Designing a minibinder against a HIT domain-containing protein

The target is a HIT domain-containing protein, and the chain used here may be only one domain of it.

Target sequence: MEDCIFCKIIAGEIPSTKVYEDDDVVAFLDITQTTKGHTLVVPKKHYRNILAMTGEESAELFSKVPQIASKLVDKLHAKGMNILQNNEEIAGQTVFHTHIHLIPRYDENDGFIAKFTAHDYDLAEIAKQING

Starting binder, a 93-residue minibinder: GHHHGGDGEDDEEAFKRFKKSSFMQQFPYYYPSADSLTRAFEEMLEMAGLSEKEKQEFRKEFYQSLKNNDPDYAYFVLAKLIKAVAEYKKKNQ

Co-folded model of the target and the binder:
């Protein structure tokens, strides 16, 4: 991608605070620190998001997540972790280079809020649209 | 307009093009506060192989943009600095 902040971080043109790096993936601290230790796991190859990746490419990226997540939880004494990956602006994606959020959790007021609203959809109708 | 030792396109024309770019659109989300933007700016100043005089010129431009409440131009100054870092790294490979 011609002008991508994450590509420039990977190239060392924009500074970052890295916590993991190998030939395929880099992980660095998110500047906002939604919770303490909020980390982005980023493939070095540019993909817009997971909808633009094959299963094999996605598996390679996600294969790095357990060890990074476990190290964050252990070293920061977190009690849990949320892992999310946003695809497209409506879902919260603002940088269009695939990245996985690792959000360590400490208590209900630590800075992360997941909100789910129930709706009365016909599950059979939805499944028919998906499977048909 | 301000020129830092370069030829060619002046800053005003480059700024207009930057404002329309997809690169510009990323800056408010990745640097959501003046503190985060300023921290990145100061760190990049130390990465670009600049003289102290050149650093002072970048600082004047950057902090004047913030004083004028012109964040778009502050982002532009940061983008120019990112380019300087890239050029410095290329020369030192």
């Amino acid at each position: 991608m011609e002008d991508c902040i994450f590509c420039k971080i990977i190239a060392g043109e924009i500074p970052s605070t890295k916590v993991y790096e190998d030939d395929d993936v880099v992980a660095f601290l998110d500047i906002t620190q939604t919770t303490k230790g909020h980390t982005l796991v980023v493939p070095k190859k540019h993909y817009r998001n997971i909808l633009a990746m094959t299963g094999e490419e996605s598996a390679e990226l996600f294969s790095k997540v357990p060890q990074i997540a476990s190290k964050l939880v252990d070293k920061l004494h977190a009690k849990g972790m949320n892992i999310l990956q946003n695809n497209e602006e409506i879902a919260g994606q603002t940088v269009f280079h695939t990245h996985i959020h690792l959000i360590p959790r400490y208590d209900e007021n630590d800075g992360f809020i997941a909100k789910f609203t129930a709706h009365d959809y016909d599950l059979a109708e939805i499944a028919k649209q998906i499977n048909g | 307009g301000h020129h830092h030792g370069g030829d060619g396109e002046d800053d005003e024309e480059a700024f207009k093009r930057f404002k329309k770019s997809s690169f510009m659109q990323q800056f408010p989300y990745y640097y959501p506060s003046a503190d985060s933007l300023t921290r990145a700016f100061e760190e990049m100043l130390e990465m670009a192989g600049l003289s102290e005089k050149e650093k002072q010129e970048f600082r004047k431009e950057f902090y004047q943009s913030l004083k004028n409440n012109d964040p778009d131009y502050a982002y532009f100054v940061l983008a120019k600095l990112i380019k300087a870092v890239a050029e410095y790294k290329k020369k030192n490979q």

The structures are computed models, and every effect described below is likewise a score given to the modelled interface by a structure predictor, with no laboratory test behind it.

The first design carried a single substitution, Q26R, in helix 2 of the binder. It was predicted to show a large loss in affinity relative to the starting design, which stayed as the template. Gln26 had used its side chain to hydrogen-bond to the backbone of the target's Asp3 and Ile5, and it also lay against Ile5. With arginine there, the model no longer placed the residue with confidence. A longer, charged side chain probably could not take over the compact, neutral role of the glutamine.

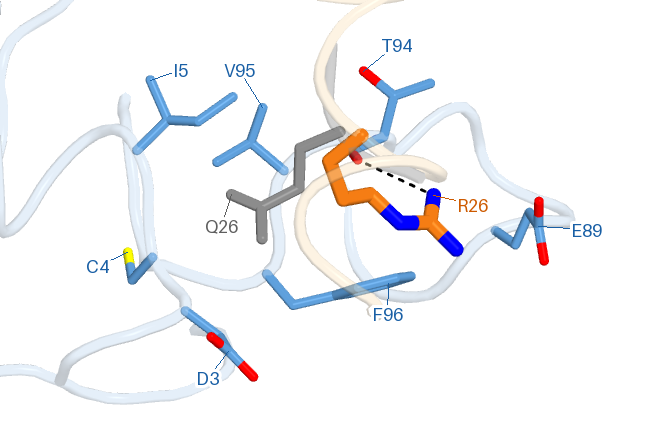
Close-up of Q26R, with the old side chain in gray, the new one in orange and target residues, including Asp3, Ile5 and Thr94, in blue. The close-ups each come from a single predicted structure, whose polar contacts are dashed; the text counts only contacts that most of the models share.

The next design carried A86T, in helix 5. The predicted verdict was an equivalent binder, and the template was kept. Ala86 had rested against the target's Glu13. Thr86 kept that contact and added a hydrogen bond to the same glutamate. The extra bond brought no visible return, perhaps because a glutamate at the edge of an interface can satisfy itself with water just as well.

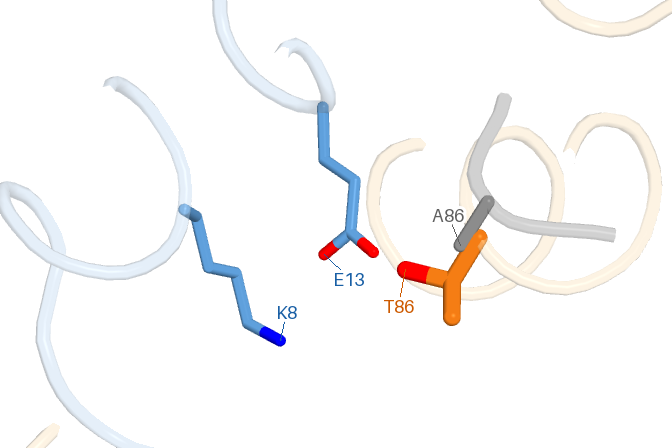
Close-up of A86T beside the target's Lys8 and Glu13.

Two substitutions came together in F15Y/A79S, the first in helix 1 and the second in helix 5. This design was modelled as associating more readily than the template, and it became the new template. Neither position had a steady contact with the target, before or after. The one recorded change was elsewhere: the binder's Phe23 now also touched the target's Cys4. Both substitutions add a hydroxyl group, but the contacts do not explain the gain, and nothing here divides the credit between them.

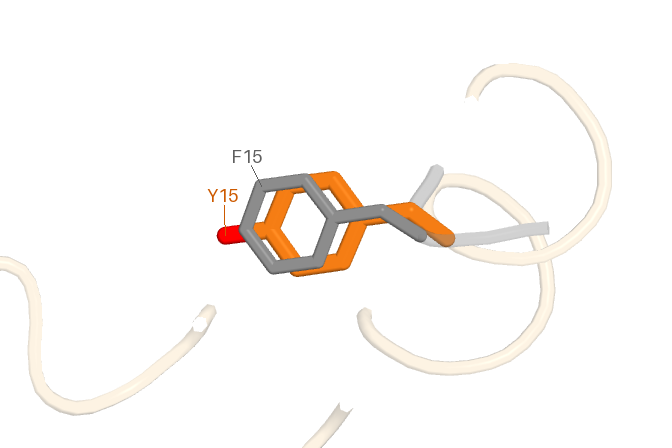
Close-up of F15Y, where no target residue is close enough to be drawn.

S36A followed, at the start of helix 3. It was expected to leave binding as it was, so the template did not change. Ser36 had made only marginal contact with the target's Ile31, and Ala36 did the same. Removing a small hydroxyl from a residue that hardly meets the target would be expected to matter little.

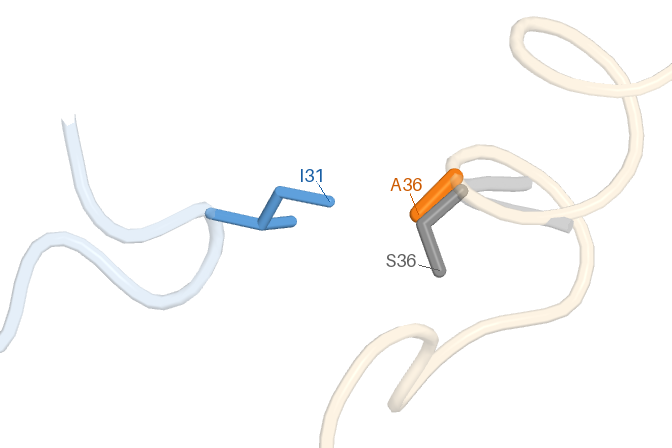
Close-up of S36A near the target's Ile31.

The next design paired Q26F in helix 2 with Y31H in the loop that follows it. A large loss in affinity against the template was predicted, and the pair was dropped. Gln26 had been hydrogen-bonded through its side chain to the backbone of Asp3 and Ile5, while Tyr31 had lain against Ile31 of the target. Neither replacement was placed with confidence. Phenylalanine cannot form the glutamine's hydrogen bonds, which is a likely part of the trouble, though the share owed to Y31H is unknown.

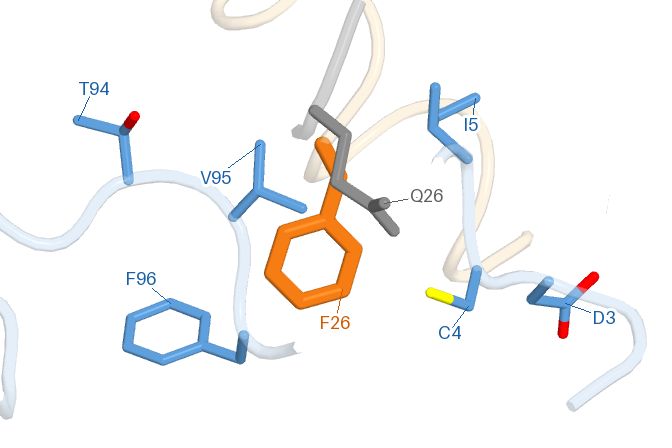
Close-up of Q26F, with target residues including Asp3, Ile5 and Thr94.

Y29L/Y31F changed two tyrosines, one near the end of helix 2 and one in the loop after it. The predicted verdict was an equivalent binder, and the template stayed. Leu29 kept the contact that Tyr29 had made with the target's Thr94. Phe31 gave up Ile31 for a slight touch on Ile14, while the binder's Pro32 moved onto Ile31 and Phe23 lost its contact with Cys4. These small exchanges may simply have balanced out, and the pair does not show what either change does alone.

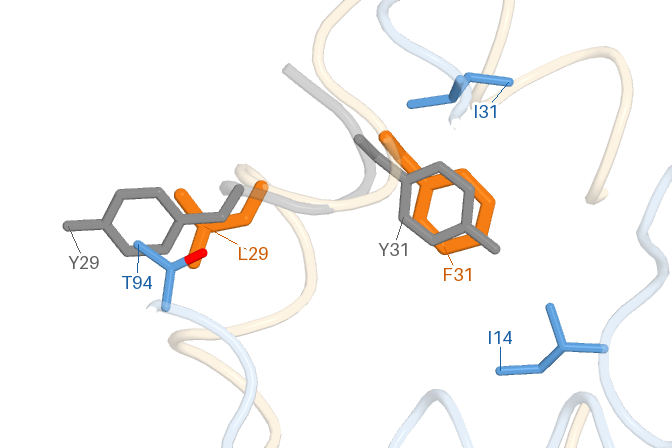
Close-up of Y29L and Y31F, with the target's Ile14, Ile31 and Thr94.

S65A/I82V joined a change in helix 4 to one in helix 5. The design was modelled as associating less readily than the template, which was retained. Residue 65 had no steady contact with the target in either form. Val82 still touched Lys8 and Ile14, as Ile82 had, and the side chain of Ser22 gained a hydrogen bond to the backbone of Asp3. Valine is smaller than isoleucine and may fill the space less well, but the two changes were not separated.

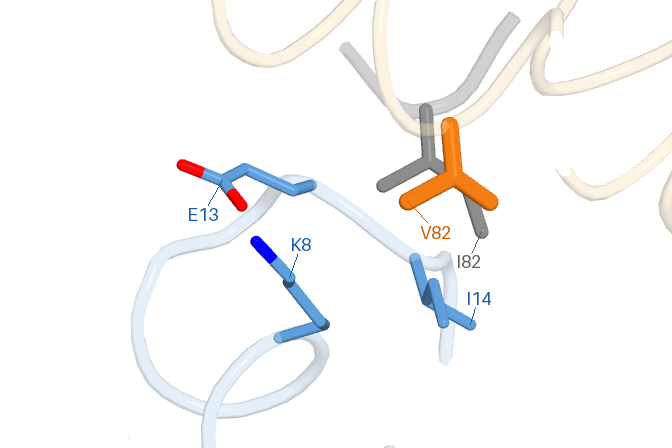
Close-up of I82V, with the target's Lys8, Glu13 and Ile14.

M47H/V85N replaced two hydrophobic residues with polar ones, in helix 3 and helix 5. It was expected to weaken binding greatly, and the template stood. Met47 had rested on the target's Pro15, and Val85 on Glu13. Neither new side chain was placed with confidence. Greasy contacts of this kind are usually poorly replaced by polar groups, although the design cannot say which of the two losses mattered more.

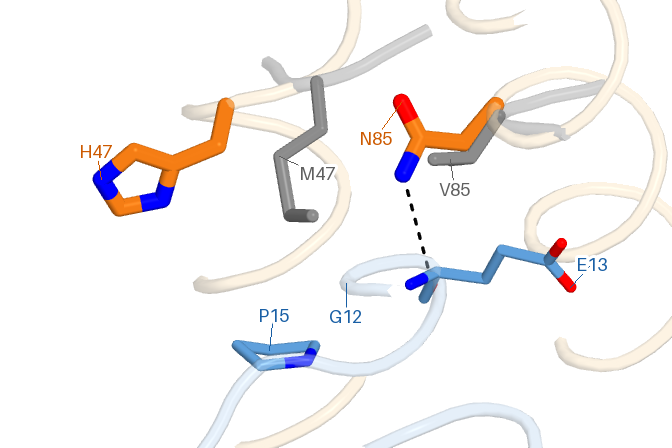
Close-up of V85N and M47H, with the target's Gly12, Glu13 and Pro15.

M47Q/I82M touched the same methionine in helix 3 together with Ile82 in helix 5. A large loss in affinity relative to the template was predicted, and neither change was kept. Met47 had covered Pro15, and Ile82 had sat against Lys8 and Ile14; the model lost confidence in both positions. Glutamine is close to methionine in length but polar, so a poorer match to proline is plausible. The effect of the longer, more flexible Met82 cannot be read separately.

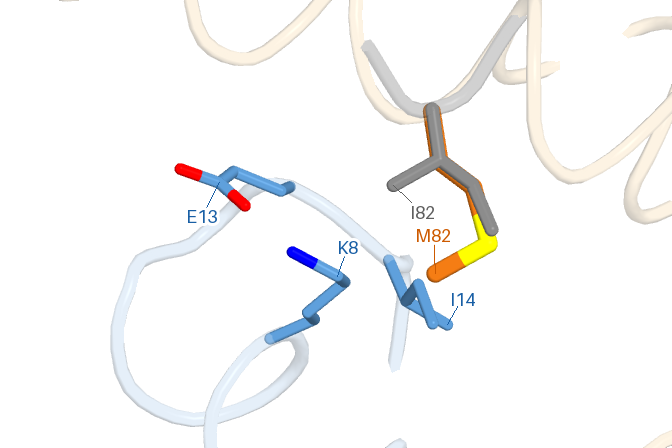
Close-up of I82M, with the variant laid onto the earlier design's pose, near the target's Lys8, Glu13 and Ile14.

E43R/I82V combined a reversal of charge in helix 3 with the trimmed side chain in helix 5. The predicted verdict was a badly impaired binder, and the template remained. Glu43 had lain against the target's Pro15 and Ile82 against Lys8 and Ile14, but neither replacement was placed with confidence. Reversing a charge and shortening a hydrophobic side chain could each do harm, and this design alone does not apportion it.

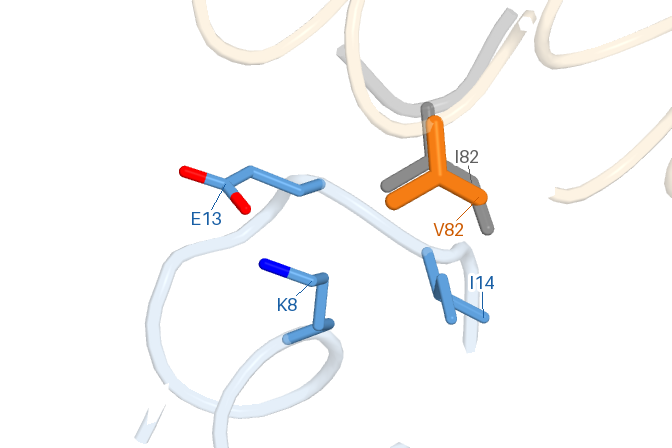
Close-up of I82V from the design that also carries E43R, with the target's Lys8, Glu13 and Ile14.

E43R was then modelled by itself. It was predicted to associate less readily than the template, a plain loss, and was not carried forward. Here the pose held, and Arg43 still rested on Pro15 as Glu43 had. With the contact unchanged, the reversed charge is the likeliest reason for the loss, though no charged partner on the target appears among the contacts.

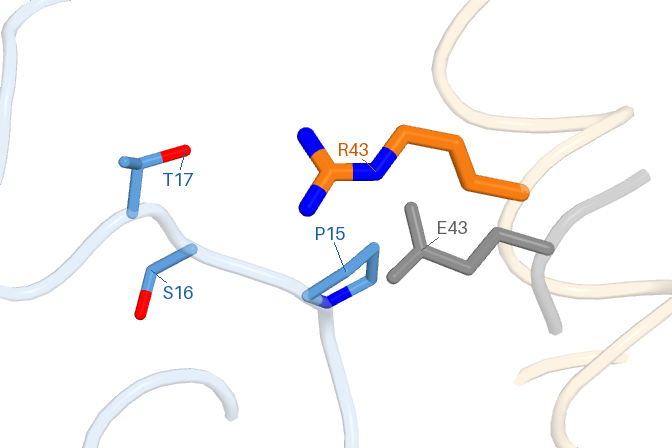
Close-up of E43R beside the target's Pro15, Ser16 and Thr17.

Y29A was a single substitution near the end of helix 2. It was expected to improve binding by a large margin, and it became the new template. Tyr29 had lain against the target's Thr94; Ala29 made only marginal contact with it. Since a contact shrank while the prediction improved, the bulky aromatic ring was probably a poor fit at this spot, and a small side chain may let the rest of the helix settle better.

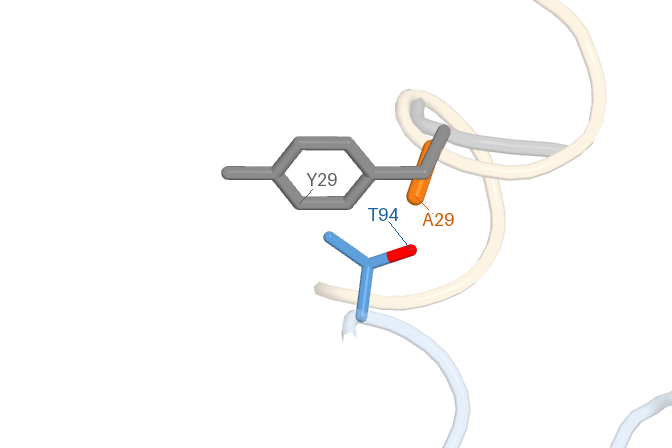
Close-up of Y29A near the target's Thr94.

Y30F altered the neighboring residue in helix 2. A loss in affinity relative to the template was predicted, and tyrosine was kept. Tyr30 had been surrounded by the target's Ile5, Phe6, Ile9, Phe28 and Ile31. Phe30 kept all of these except Phe28. The substitution removes only a hydroxyl group, so that group probably contributes something, even though no hydrogen bond to the target was recorded for it.

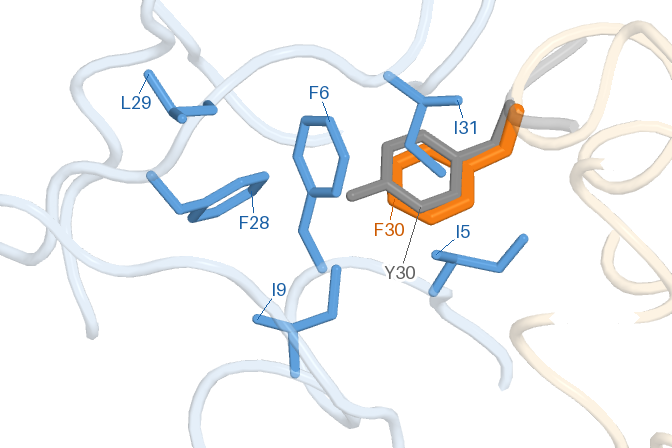
Close-up of Y30F among target residues including Ile5, Phe6, Ile9, Phe28 and Ile31.

F27L/I82V trimmed two hydrophobic side chains, in helix 2 and helix 5. The predicted verdict was an impaired binder, and the template was unchanged. Leu27 still touched Ile5, as Phe27 had, and Val82 still touched Lys8 and Ile14. The same partners were met by smaller surfaces, which may account for the loss, but the pair leaves open which change was responsible.

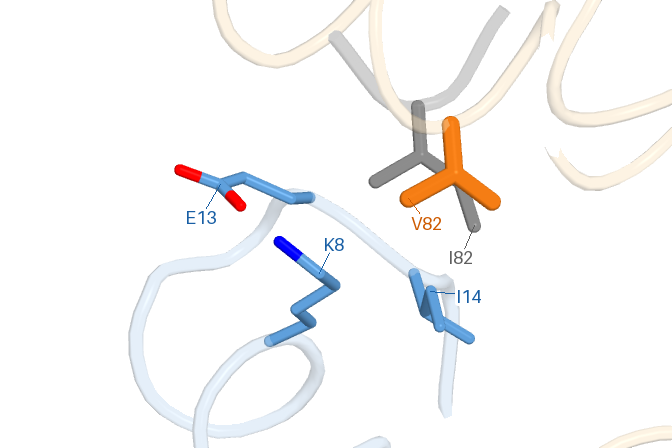
Close-up of I82V from the design that also carries F27L, with the target's Lys8, Glu13 and Ile14.

G5N/S36A placed an asparagine in the loop at the front of the binder and an alanine in helix 3. It was modelled as associating as readily as the template, which stayed in place. Residue 5 had no steady contact with the target in either form, and residue 36 made the same marginal contact with Ile31 as before. With so little of either side chain at the interface, parity is unsurprising.

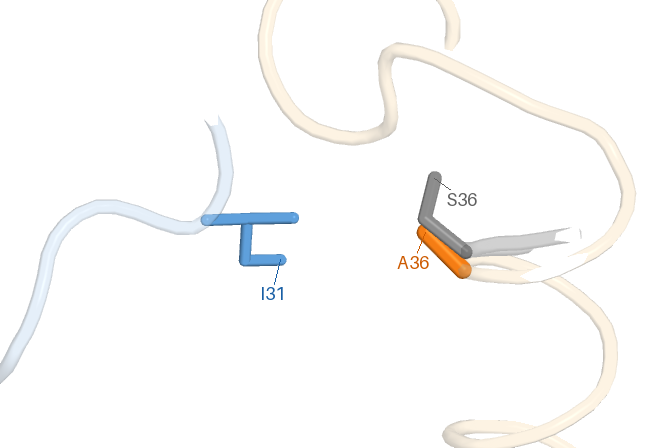
Close-up of S36A from the design that also carries G5N, near the target's Ile31.

A29V/I82V enlarged the new alanine in helix 2 and trimmed Ile82 in helix 5. It was expected to weaken binding greatly, and the template kept both original residues. Ala29 had only grazed Thr94, and Ile82 had rested on Lys8 and Ile14; neither replacement was placed with confidence. Valine's branched side chain is bulkier and less at ease in a helix than alanine, which may have counted against it, but I82V was present too.

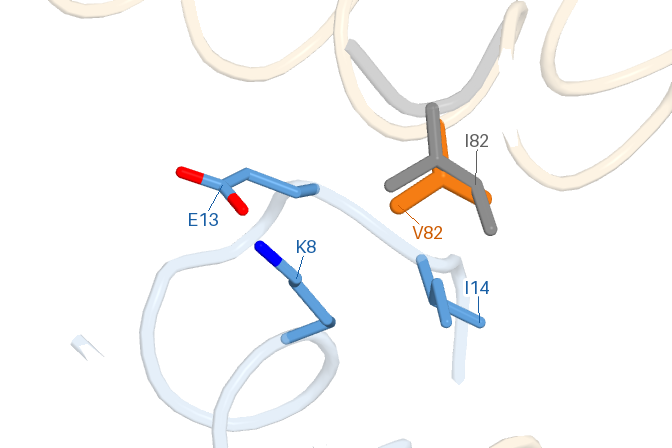
Close-up of I82V from the design that also carries A29V, laid onto the earlier design's pose, with the target's Lys8, Glu13 and Ile14.

G6F/E43R put a large aromatic residue in the front loop and arginine back in helix 3. A large loss in affinity against the template was predicted, and both changes were discarded. Phe6 found no steady contact with the target, just as Gly6 had none, and Arg43 rested on Pro15 as Glu43 had. The contacts show no difference that explains the drop; the change of charge at position 43 is one candidate, and an exposed phenylalanine another.

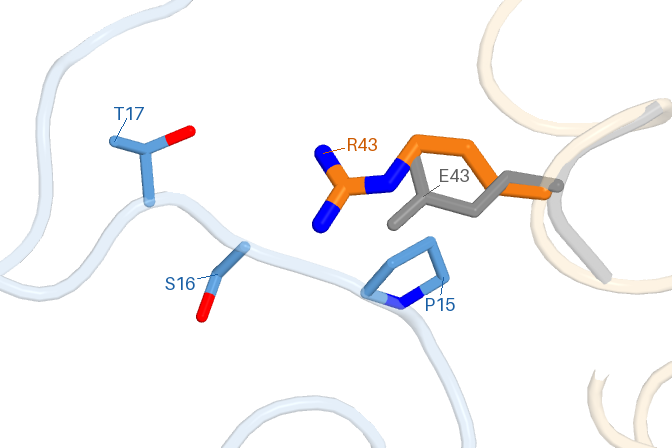
Close-up of E43R from the design that also carries G6F, beside the target's Pro15, Ser16 and Thr17.

E43R was also modelled alone on this template. The predicted verdict was a badly impaired binder, and Glu43 stayed. The contact with Pro15 was again preserved. Because the loss was large without G6F, the arginine is enough to account for the previous design's drop. It also cost more here than on the earlier template, which the contacts do not explain.

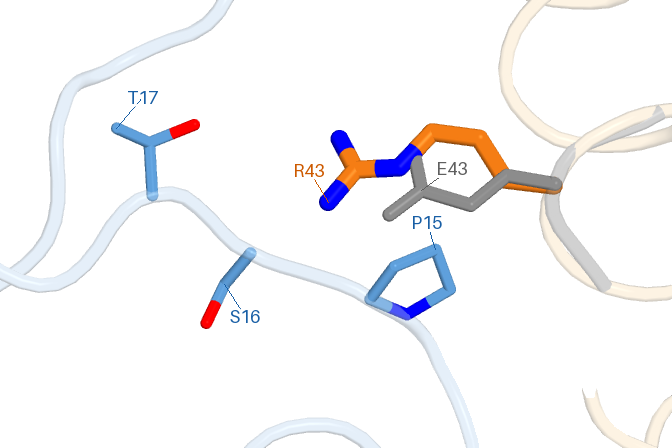
Close-up of E43R alone, beside the target's Pro15, Ser16 and Thr17.

A40D/K83D introduced two aspartates, in helix 3 and helix 5. The design was modelled as associating more readily than the template, and it became the new template. Ala40 had no steady contact with the target, whereas Asp40 rested against Pro15. Residue 83 had none in either form, and Tyr30 lost its contact with Phe28. The new contact at Pro15 may have helped, but the two substitutions were never tried apart, so the credit stays shared.

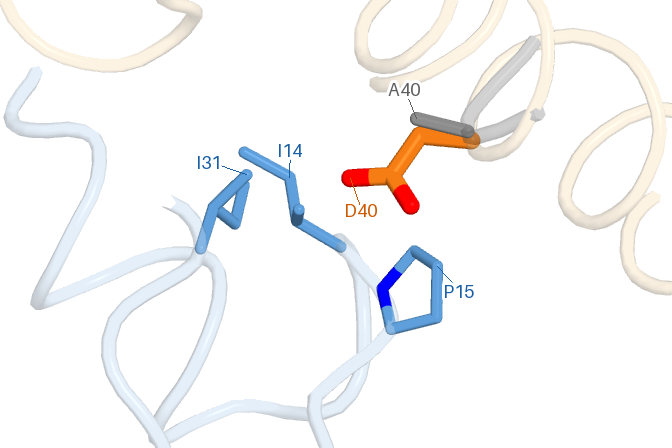
Close-up of A40D, with the target's Ile14, Pro15 and Ile31.

That design, carrying F15Y, A79S, Y29A, A40D and K83D, was the best of the run, with a large predicted gain over the starting binder and a confidently modelled interface.

Final sequence: GHHHGGDGEDDEEAYKRFKKSSFMQQFPAYYPSADSLTRDFEEMLEMAGLSEKEKQEFRKEFYQSLKNNDPDYAYFVLSKLIDAVAEYKKKNQ

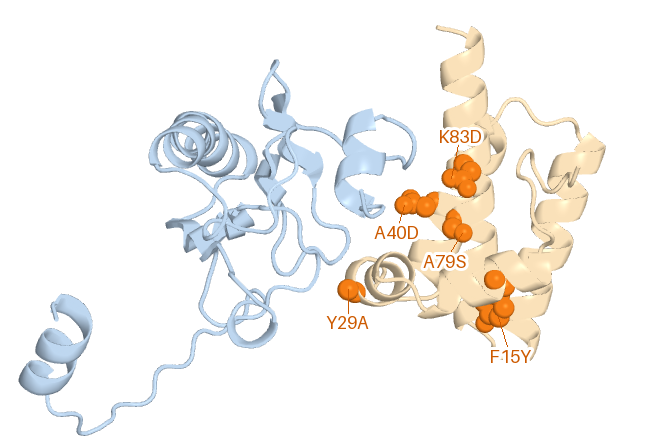
The whole final complex, with the target in pale blue, the binder in pale orange and the side chains that differ from the start as orange spheres.

What the predictions favor for this target is a mostly hydrophobic surface with a few well-placed polar groups. Helix 2 carries much of it. Phe23, Phe27 and Tyr30 cover the target's first helix around Ile5, and Tyr30 should remain a tyrosine, since losing its hydroxyl alone was costly. Position 26 calls for glutamine, whose side chain bonds to the backbone of Asp3 and Ile5; arginine fared badly there, as did phenylalanine in a paired design. Position 29, facing Thr94, favors alanine over tyrosine. Valine did poorly there, though only alongside I82V.

Around Ile14 and Pro15, the predictions favor keeping Met44 and Met47 in helix 3. Met44 was never varied, and both polar replacements of Met47 came with large losses, each in company with another change. Glu43 should stay acidic, because arginine weakened the prediction on two templates even with its contact intact. Asp40 fits the same preference, with the caution that it arrived together with K83D.

In helix 5, isoleucine at position 82 looks like the safest choice against Lys8 and Ile14. Every design that replaced it was predicted to be worse, but none tested it alone. Val85 is best left hydrophobic, with similar doubt, while position 86 tolerates either alanine or threonine beside Glu13.

Ser36 can be alanine at no predicted cost. The gain that came with F15Y/A79S is a reminder that residues away from the target can matter for reasons the contacts do not reveal. The main things to avoid are bulk at position 29, a positive charge at 43, and any trade of the glutamine at 26 for a side chain that cannot do its job.